# Mutating a nanobody against a response regulator domain

A helical protein surface rich in aspartate and glutamate poses a chemical problem. Its carboxylates are well solvated, so a binder that covers them must make up for the water it displaces while also fitting the uncharged groups between them. Here that surface belongs to a response regulatory domain-containing protein, and the binder is a nanobody. All structures and effects described come from computational prediction, not measurement, and real binding may differ.

Target sequence: MSTGNAATLTGSRLPLKVLLIEDSAVIRESLSEALGSTGMLEVTGVAETADDAVRTLENDSFDAVIVDIQLRRGSGMDVLSYLHSKGMLEKLMAIVLTNYALATYRKRCQQLGVQHFFDKSLEFDRVIEVLDEFATGRQA

Starting nanobody: QLQLVESGGGLVQAGGSLRLSCTASGSTYLMGWFRQGPGKEREFVAVIFIRYGSIYYVDSVKGRFTISRDNAKNTLYLQMNSLKSEDTAVYYCAAKTYANLAPLYWGKGTRVTVSS

Computed backbone of the complex, before any changes:
């Protein structure tokens, strides 16, 4: 299918914007390619540190955010706490994708209102599936 | 490398019904239908997400079209009722797989013509 911004899986709406908070360039590139494949999602922002992520969230808008807990500097948990404190988790979808899928982090994320917590080594494809469905539901 | 084979298209009078089928050669996490009418861009019709069975339709077909699947046959169906002339299009099956986070795969299409 030849797709422009207006020709997507669910119609003519513009792609949903994704912020990717991940310090591995290889993982960022892989996710960006996979998420963009249907034309319904686009990675429009990236951050490698917690401070950069918060700054990006302050200056731009996103429909979804993918957060790694361990970052080059700072913690993805700080970003999630920021989103919670601003009431943003009610408006955007936050997905944790991390190699540090510890029970304590899962519980804290659940308490903040993060409904999607995925182990990077086991559940990488679940991020794509969840976001494809989220985007489809927004546009249907 | 996923292959999608559609069938069931044809000529039908307005108000009539058709049932389209699409068989996938492998595992998918979403399957759906798109259509391309004469001189128009390809547009979304319906999709099903396999894990939980979530189903979505474009507004213009809600209440008239029903998507379903047979897991044993790895086959997706589109029951099209109360057909209208604006439903005339080539209907394409589409799917995504878990295997490599691959692009959307497409069938070759099946033609539906709705006459007055």
């Amino acid at each position: 299918m030849s797709t422009g911004n207006a020709a997507t899986l669910t119609g003519s709406r513009l792609p949903l914007k994704v912020l990717l908070i991940e310090d591995s360039a290889v993982i960022r590139e892989s996710l960006s390619e996979a998420l963009g494949s249907t034309g319904m999602l686009e990675v429009t922002g990236v951050a490698e540190t917690a401070d950069d992520a918060v700054r990006t969230l302050e200056n731009d808008s996103f429909d979804a955010v993918i957060v790694d807990i361990q970052l080059r500097r700072g913690s993805g948990m700080d970003v999630l706490s920021y989103l919670h404190s601003k009431g943003m988790l009610e408006k955007l979808m936050a997905i944790v994708l991390t190699n540090y899928a510890l029970a304590t982090y899962r519980k804290r994320c659940q308490q903040l209102g993060v409904q999607h917590f995925f182990d990077k080594s086991l559940e990488f494809d679940r991020v794509i599936e969840v976001l494809d469905e989220f985007a489809t539901g927004r546009q249907a | 490398q996923l292959q999608l084979v559609e069938s069931g298209g044809g000529l039908v009078q307005a108000g009539g019904s058709l049932r389209l089928s699409c068989t996938a050669s492998g595992s998918t996490y979403l399957m759906g239908w798109f259509r391309q009418g004469p001189g128009k861009e390809r547009e979304f019709v319906a999709v099903i997400f396999i894990r939980y069975g979530s189903i979505y339709y474009v507004d213009s077909v809600k209440g008239r079209f029903t998507i379903s699947r047979d897991n044993a046959k790895n086959t997706l169906y589109l029951q099209m009722n109360s057909l209208k002339s604006e439903d005339t299009a080539v209907y394409y099956c589409a799917a995504k797989t878990y295997a490599n986070l691959a692009p959307l795969y497409w069938g070759k299409g099946t033609r539906v013509t709705v006459s007055s």

Residues are numbered sequentially along each chain, not by an antibody scheme. Every mutation is in the nanobody, mostly in or beside its binding loops, CDR1, CDR2 and CDR3. Each variant is built from and compared with the parent sequence, meaning the best design so far. The first parent sequence is the starting nanobody, which cannot be placed reliably on the target.

1. Tyr52→Arg/Ile55→Thr, in the CDR2 region, is predicted to destabilize the complex. The pair adds a positive charge and replaces a hydrophobic side chain with a small polar one. Neither design has a dependable docking position, so contacts cannot explain the result. The parent sequence stays as it is.

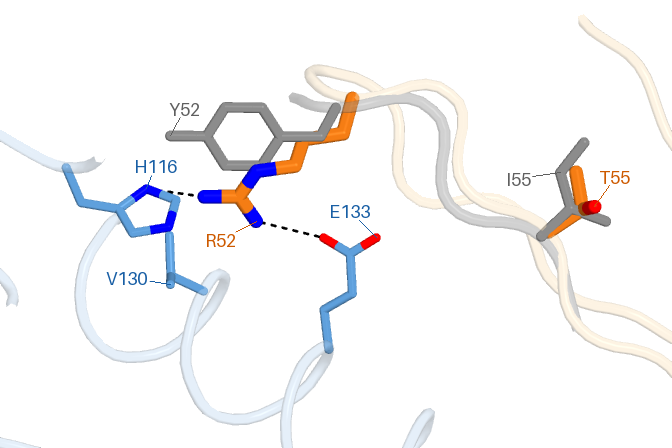
Tyr52→Arg/Ile55→Thr, with the old binder laid onto the new pose, showing old side chains in gray, new ones in orange, and target His116, Val130 and Glu133 in blue. Throughout, dashed lines are the polar contacts of just the one model drawn; the description keeps to bonds found in a majority of the models.

2. With Tyr29→Val/Phe49→Leu, the nanobody is predicted to bind more weakly. CDR1 and CDR2 each exchange an aromatic ring for a smaller aliphatic group. Placement remains uncertain, leaving no particular contact to blame, and neither mutation is kept.

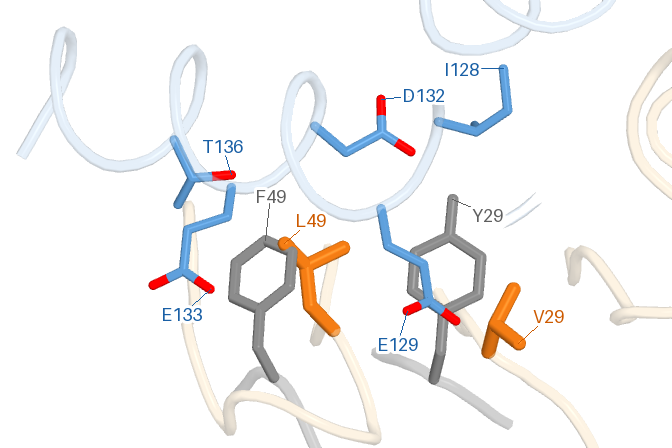
Tyr29→Val/Phe49→Leu with target Ile128, Glu129, Asp132, Glu133 and Thr136.

3. Tyr52→Arg/Pro103→Tyr is predicted to stabilize the complex greatly. A well-defined binding mode emerges, in which Arg52 forms a salt bridge with target Glu133 and Tyr103, in CDR3, grazes target Ser37. The charge pair may help, or removing proline may free CDR3 to take a better shape, but this variant cannot separate the two. It becomes the parent sequence.

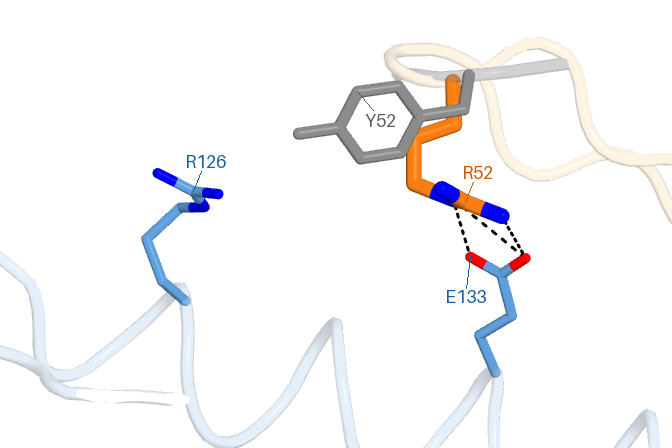
Tyr52→Arg with target Arg126 and Glu133.

4. Lys96→Glu, near the start of CDR3, is predicted to destabilize the complex severely. Lys96 makes a salt bridge with target Asp132, hydrogen-bonds to Ser37 and rests against Thr38. After the charge reversal, the nanobody has no reliable placement, plausibly because attraction to Asp132 has turned into repulsion. Lys96 stays.

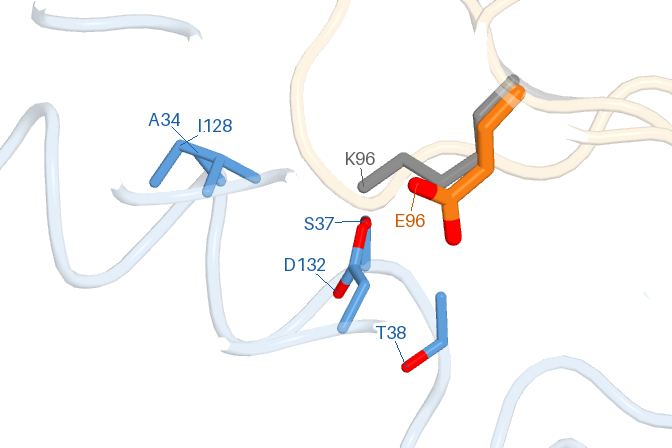
Lys96→Glu, laid onto the earlier design's pose, with target Ser37, Thr38 and Asp132.

5. The Arg52→His variant is predicted to bind more tightly. Arginine's salt bridge with target Glu133 disappears, and histidine makes no lasting contact with the target, so the contacts do not explain the gain. Perhaps that ion pair does little to repay the cost of desolvating and ordering a long side chain. His52 joins Tyr103 in the parent sequence.

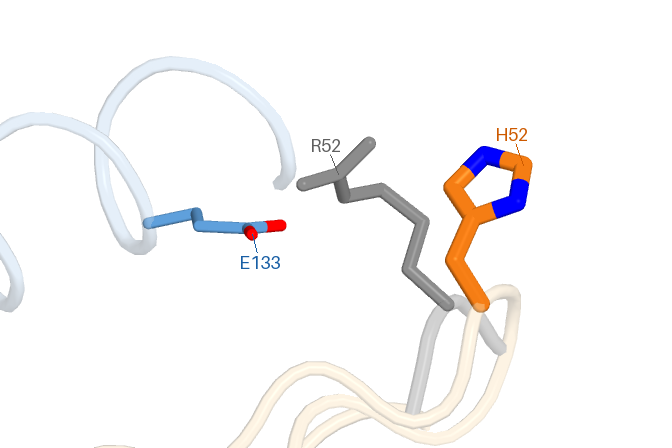
Arg52→His with target Glu133.

6. Tyr56→Trp, just after CDR2, gives a nanobody predicted to bind much more weakly. Tyr56 hydrogen-bonds to target Glu133 and lies against it, Thr136, Gly137 and Ala140. Tryptophan keeps the other contacts but loses Glu133 entirely, which suggests that a larger ring cannot make up for a well-placed hydroxyl. Tyr56 is retained.

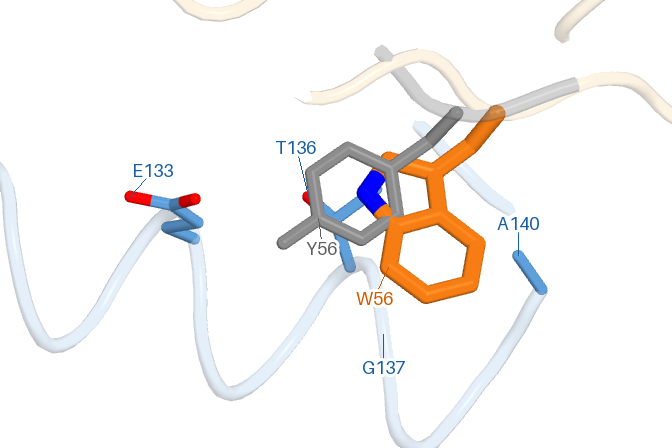
Tyr56→Trp with target Glu133, Thr136, Gly137 and Ala140.

7. Leu30→Arg/His52→Tyr is predicted to destabilize the complex strongly. In CDR1, Leu30 only brushes target Asp132, whereas Arg30 forms a salt bridge with it. Meanwhile the nanobody's Lys96 loses its own bridge to Asp132, and Tyr52 makes slight contact with target Arg126. The new cation may simply displace a better partner, although the tyrosine could also contribute. Both mutations are dropped.

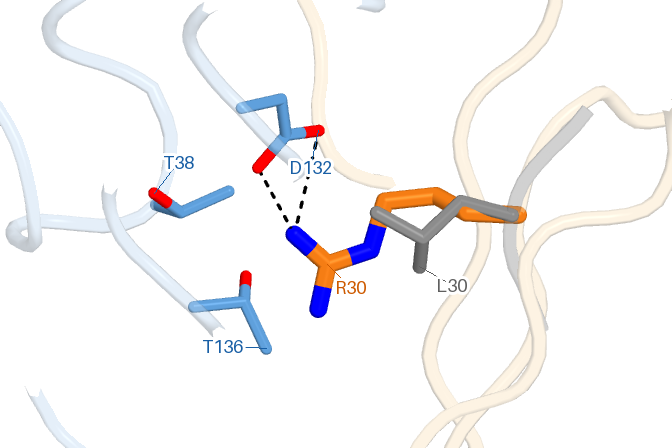
Leu30→Arg with target Thr38, Asp132 and Thr136.

8. Carrying Phe49→Glu/Ala102→Gly, the nanobody is predicted to bind far more weakly. Phe49 lies across target Asp132, Glu133 and Thr136, while Glu49 brings a negative charge close to Glu133. In CDR3, Gly102 gives up alanine's contact with target Glu33 and only skims Ala34 and Ile128. The nanobody shifts, gaining some packing elsewhere, but its Ser54 and Tyr56 lose their hydrogen bonds to Glu133. Repulsion and a looser loop are both plausible causes. The parent sequence is unchanged.

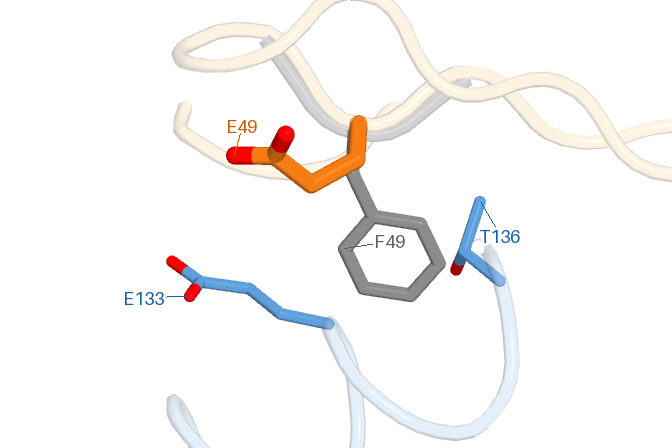
Phe49→Glu, with the old binder laid onto the new pose, beside target Glu133 and Thr136.

9. Leu101→Lys, in CDR3, is predicted to destabilize the complex substantially. Leucine nestles against target Phe124, Asp125 and Ile128. Lysine gains salt bridges to Asp125 and Glu129 but loses Phe124. This spot appears to be a hydrophobic patch with an acidic rim, where ion pairs fail to compensate for lost nonpolar packing. Leu101 remains.

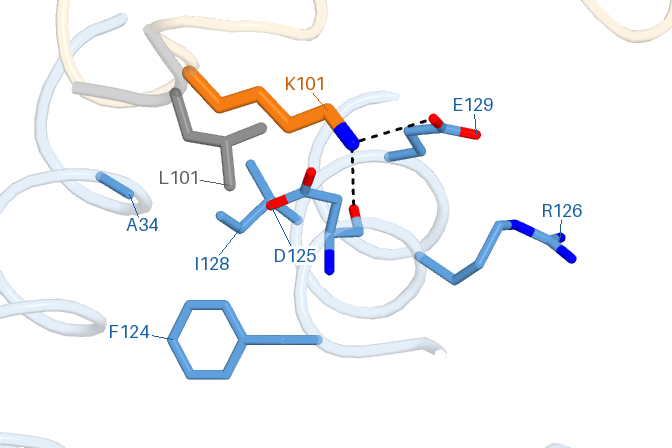
Leu101→Lys with target Phe124, Asp125, Ile128 and Glu129.

10. The Arg51→Asn/Leu101→Lys variant is predicted to bind much more weakly. Arg51, in CDR2, bridges to target Glu129 and lies against Arg126 despite their like charges, whereas Asn51 makes no persistent contact. Lys101 pairs with Glu129 but again misses Phe124. The nanobody also moves, and its Tyr98 loses hold of target Asp125 and Glu129. Since Lys101 is damaging by itself, asparagine's share is unclear. Neither is kept.

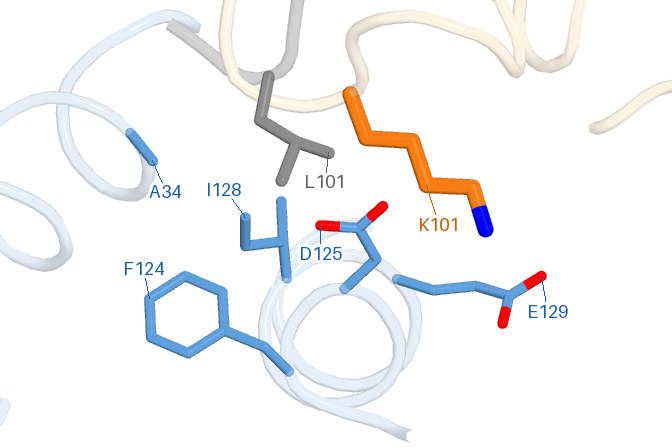
Leu101→Lys with target Ala34, Phe124, Asp125, Ile128 and Glu129.

11. Tyr29→Lys/Arg51→Asn is predicted to destabilize the complex severely. In the parent sequence, Tyr29 leans on target Glu129 and hydrogen-bonds to Asp132, while Arg51 pairs with Glu129. The variant has no trustworthy docking position. Removing both of these partners of Glu129 may undo this part of the interface, and the variant is set aside.

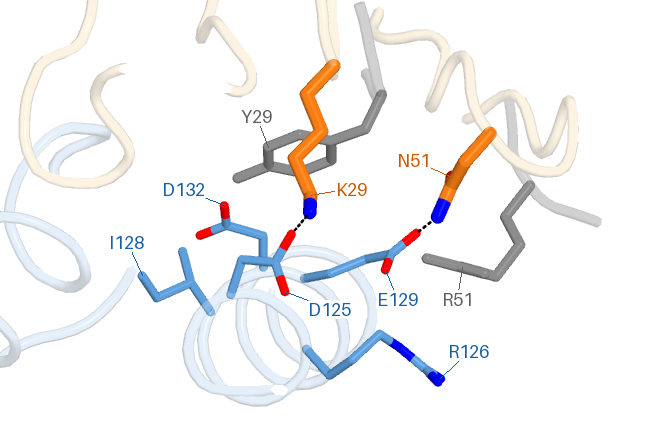
Tyr29→Lys/Arg51→Asn with target Arg126, Glu129 and Asp132.

12. Ile55→Thr is predicted to leave the stability of the complex essentially unchanged. Neither side chain engages the target consistently, which probably explains the tolerance. The nanobody's Leu30 and Phe44 pick up contacts with target Leu9, without evident benefit. The parent sequence keeps Ile55.

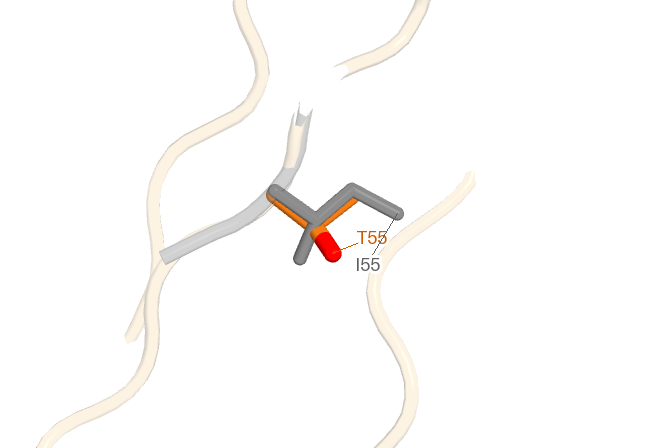
Ile55→Thr, with no target residue near enough to be drawn.

13. With Tyr29→Lys alone, the nanobody is predicted to bind far more weakly. Lysine might seem a natural partner for target Glu129 and Asp132, yet replacing the tyrosine that contacts them is enough to lose the defined binding mode. A flexible cation apparently cannot stand in for a rigid ring bearing a hydroxyl. Tyr29 stays.

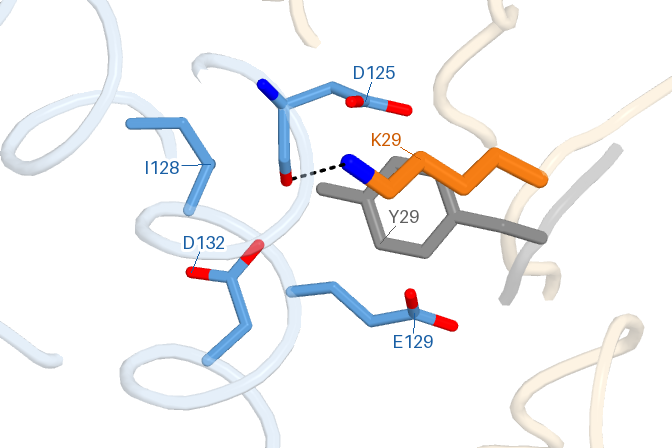
Tyr29→Lys with target Asp125, Ile128, Glu129 and Asp132.

14. Tyr98→His, in CDR3, is predicted to destabilize the complex greatly. Tyr98 covers target Asp125 and Glu129 and hydrogen-bonds to the latter. Histidine holds no regular contact, probably because it is too short. Nanobody Ala99 and Asn100 settle against Asp125, but Arg51, Tyr56 and Leu101 lose their packing with target Arg126, Ala140 and Phe124, respectively. The disturbance thus spreads across the interface, and Tyr98 is retained.

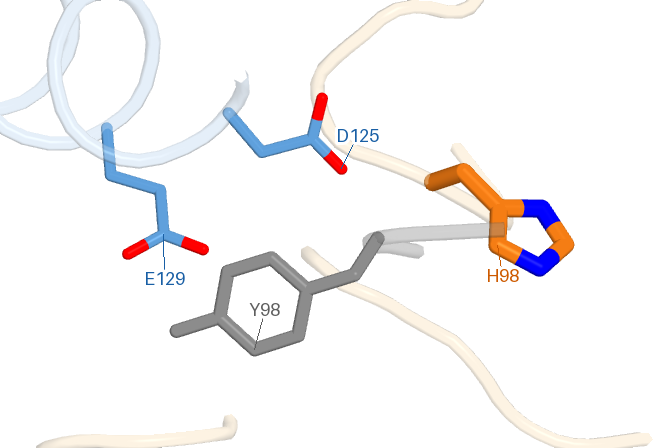
Tyr98→His with target Asp125 and Glu129.

15. Tyr29→Arg/Tyr98→Asp yields a variant predicted to bind much more weakly. Arg29 stays against target Glu129 and replaces the hydrogen bond to Asp132 with a salt bridge. Asp98 loses tyrosine's contacts with Asp125 and Glu129, which may repel it. The nanobody shifts, parting Arg51 from target Arg126 and Leu101 from target Phe124. Whatever the new bridge offers, it does not rescue the pair, which is discarded.

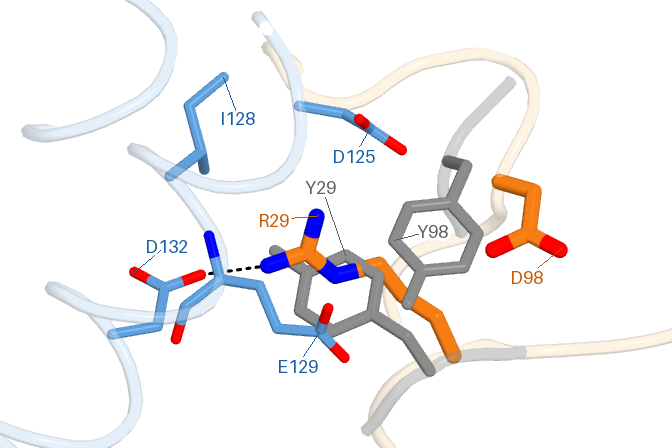
Tyr29→Arg/Tyr98→Asp with target Asp125, Ile128, Glu129 and Asp132.

16. Tyr29→Phe/Arg51→Ile is predicted to destabilize the complex sharply. Phenylalanine lacks the hydroxyl that bonds to target Asp132, and isoleucine lacks the charge that pairs with Glu129. The nanobody can no longer be positioned with confidence. These polar contacts may help fix its orientation, though their separate roles are unresolved. The parent sequence stands.

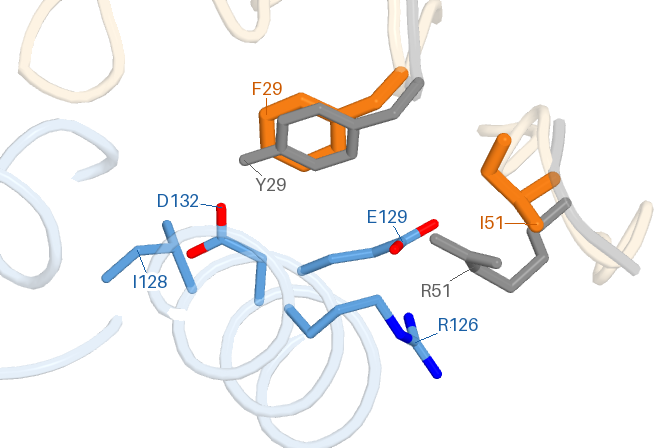
Tyr29→Phe/Arg51→Ile with target Arg126, Ile128, Glu129 and Asp132.

17. The Phe49→Tyr/Arg51→Phe variant is predicted to bind far more weakly. Tyr49 preserves the ring's packing and adds hydrogen bonds to target Thr136 and the backbone of Asp132. Phe51, however, loses Arg126 and has only a glancing contact with Glu129. The missing salt bridge is a plausible cause, but Tyr49 is not tested alone and could carry its own cost. Neither mutation goes forward.

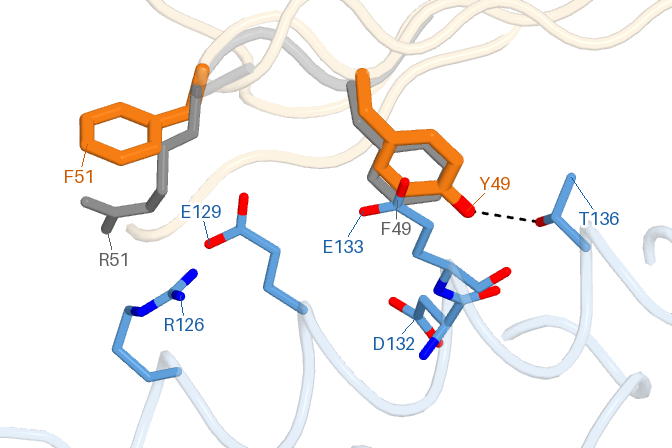
Phe49→Tyr/Arg51→Phe with target Arg126, Glu129, Asp132, Glu133 and Thr136.

18. Ala102→Leu/Tyr103→Lys is predicted to destabilize the complex strongly. Leu102 keeps alanine's contact with target Glu33 and adds Ala34, while Lys103 gives up tyrosine's packing against target Met1 for a faint contact with Ser37. Farther away, nanobody Tyr56 loses its hydrogen bond and packing with Glu133, suggesting that changes in CDR3 can disturb the fit near CDR2. Both mutations are rejected.

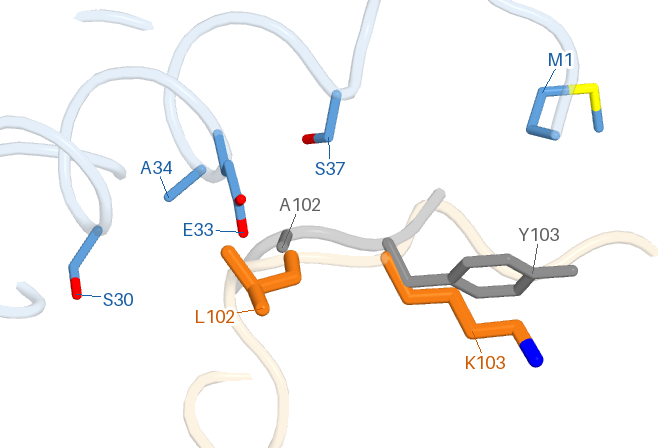
Ala102→Leu/Tyr103→Lys with target Met1, Glu33, Ala34 and Ser37.

The best design overall is variant 5, which differs from the start by Tyr52→His/Pro103→Tyr. It is predicted to bind much more tightly than the starting nanobody, and its interface is modelled with confidence.

Final nanobody: QLQLVESGGGLVQAGGSLRLSCTASGSTYLMGWFRQGPGKEREFVAVIFIRHGSIYYVDSVKGRFTISRDNAKNTLYLQMNSLKSEDTAVYYCAAKTYANLAYLYWGKGTRVTVSS

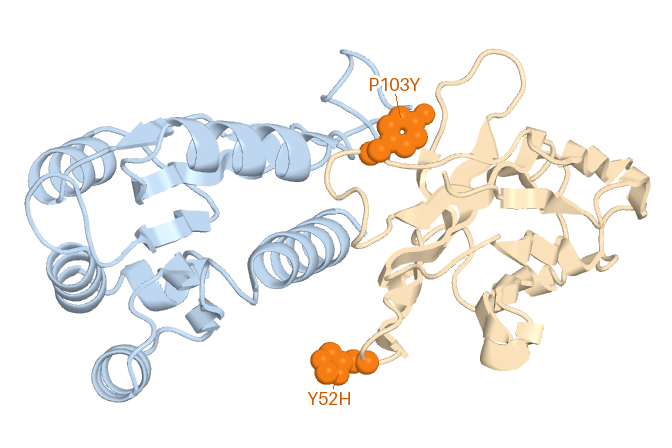
The whole final complex, with the target in pale blue, the nanobody in pale orange, and the side chains introduced by Tyr52→His/Pro103→Tyr as orange spheres.

Against this target, the predictions favor a binder that covers the acidic helix with aromatic rings and offers hydroxyls to its carboxylates. Nanobody Tyr29 hydrogen-bonds to target Asp132, Tyr98 to Glu129, and Tyr56 and Ser54 to Glu133, while Phe49 lies over the same helix. Positive charge is favored at particular places, with Lys96 facing target Asp132 and, on evidence from paired mutations only, Arg51 facing Glu129. Position 101 suits a nonpolar side chain such as leucine against target Phe124 and Ile128.

Around this core, the nanobody's framework residues Phe34 and Phe44 add packing, and Ala102 and Tyr103 meet target Glu33 and Met1. At position 52 the predictions prefer histidine to arginine, and position 55 accepts isoleucine or threonine.

The predictions disfavor acidic side chains facing the helix, replacement of the hydrogen-bonding tyrosines even by other rings, and new cations that sacrifice packing or compete for a carboxylate that is already paired. On this acidic surface, a new salt bridge has to be weighed against the contacts it displaces.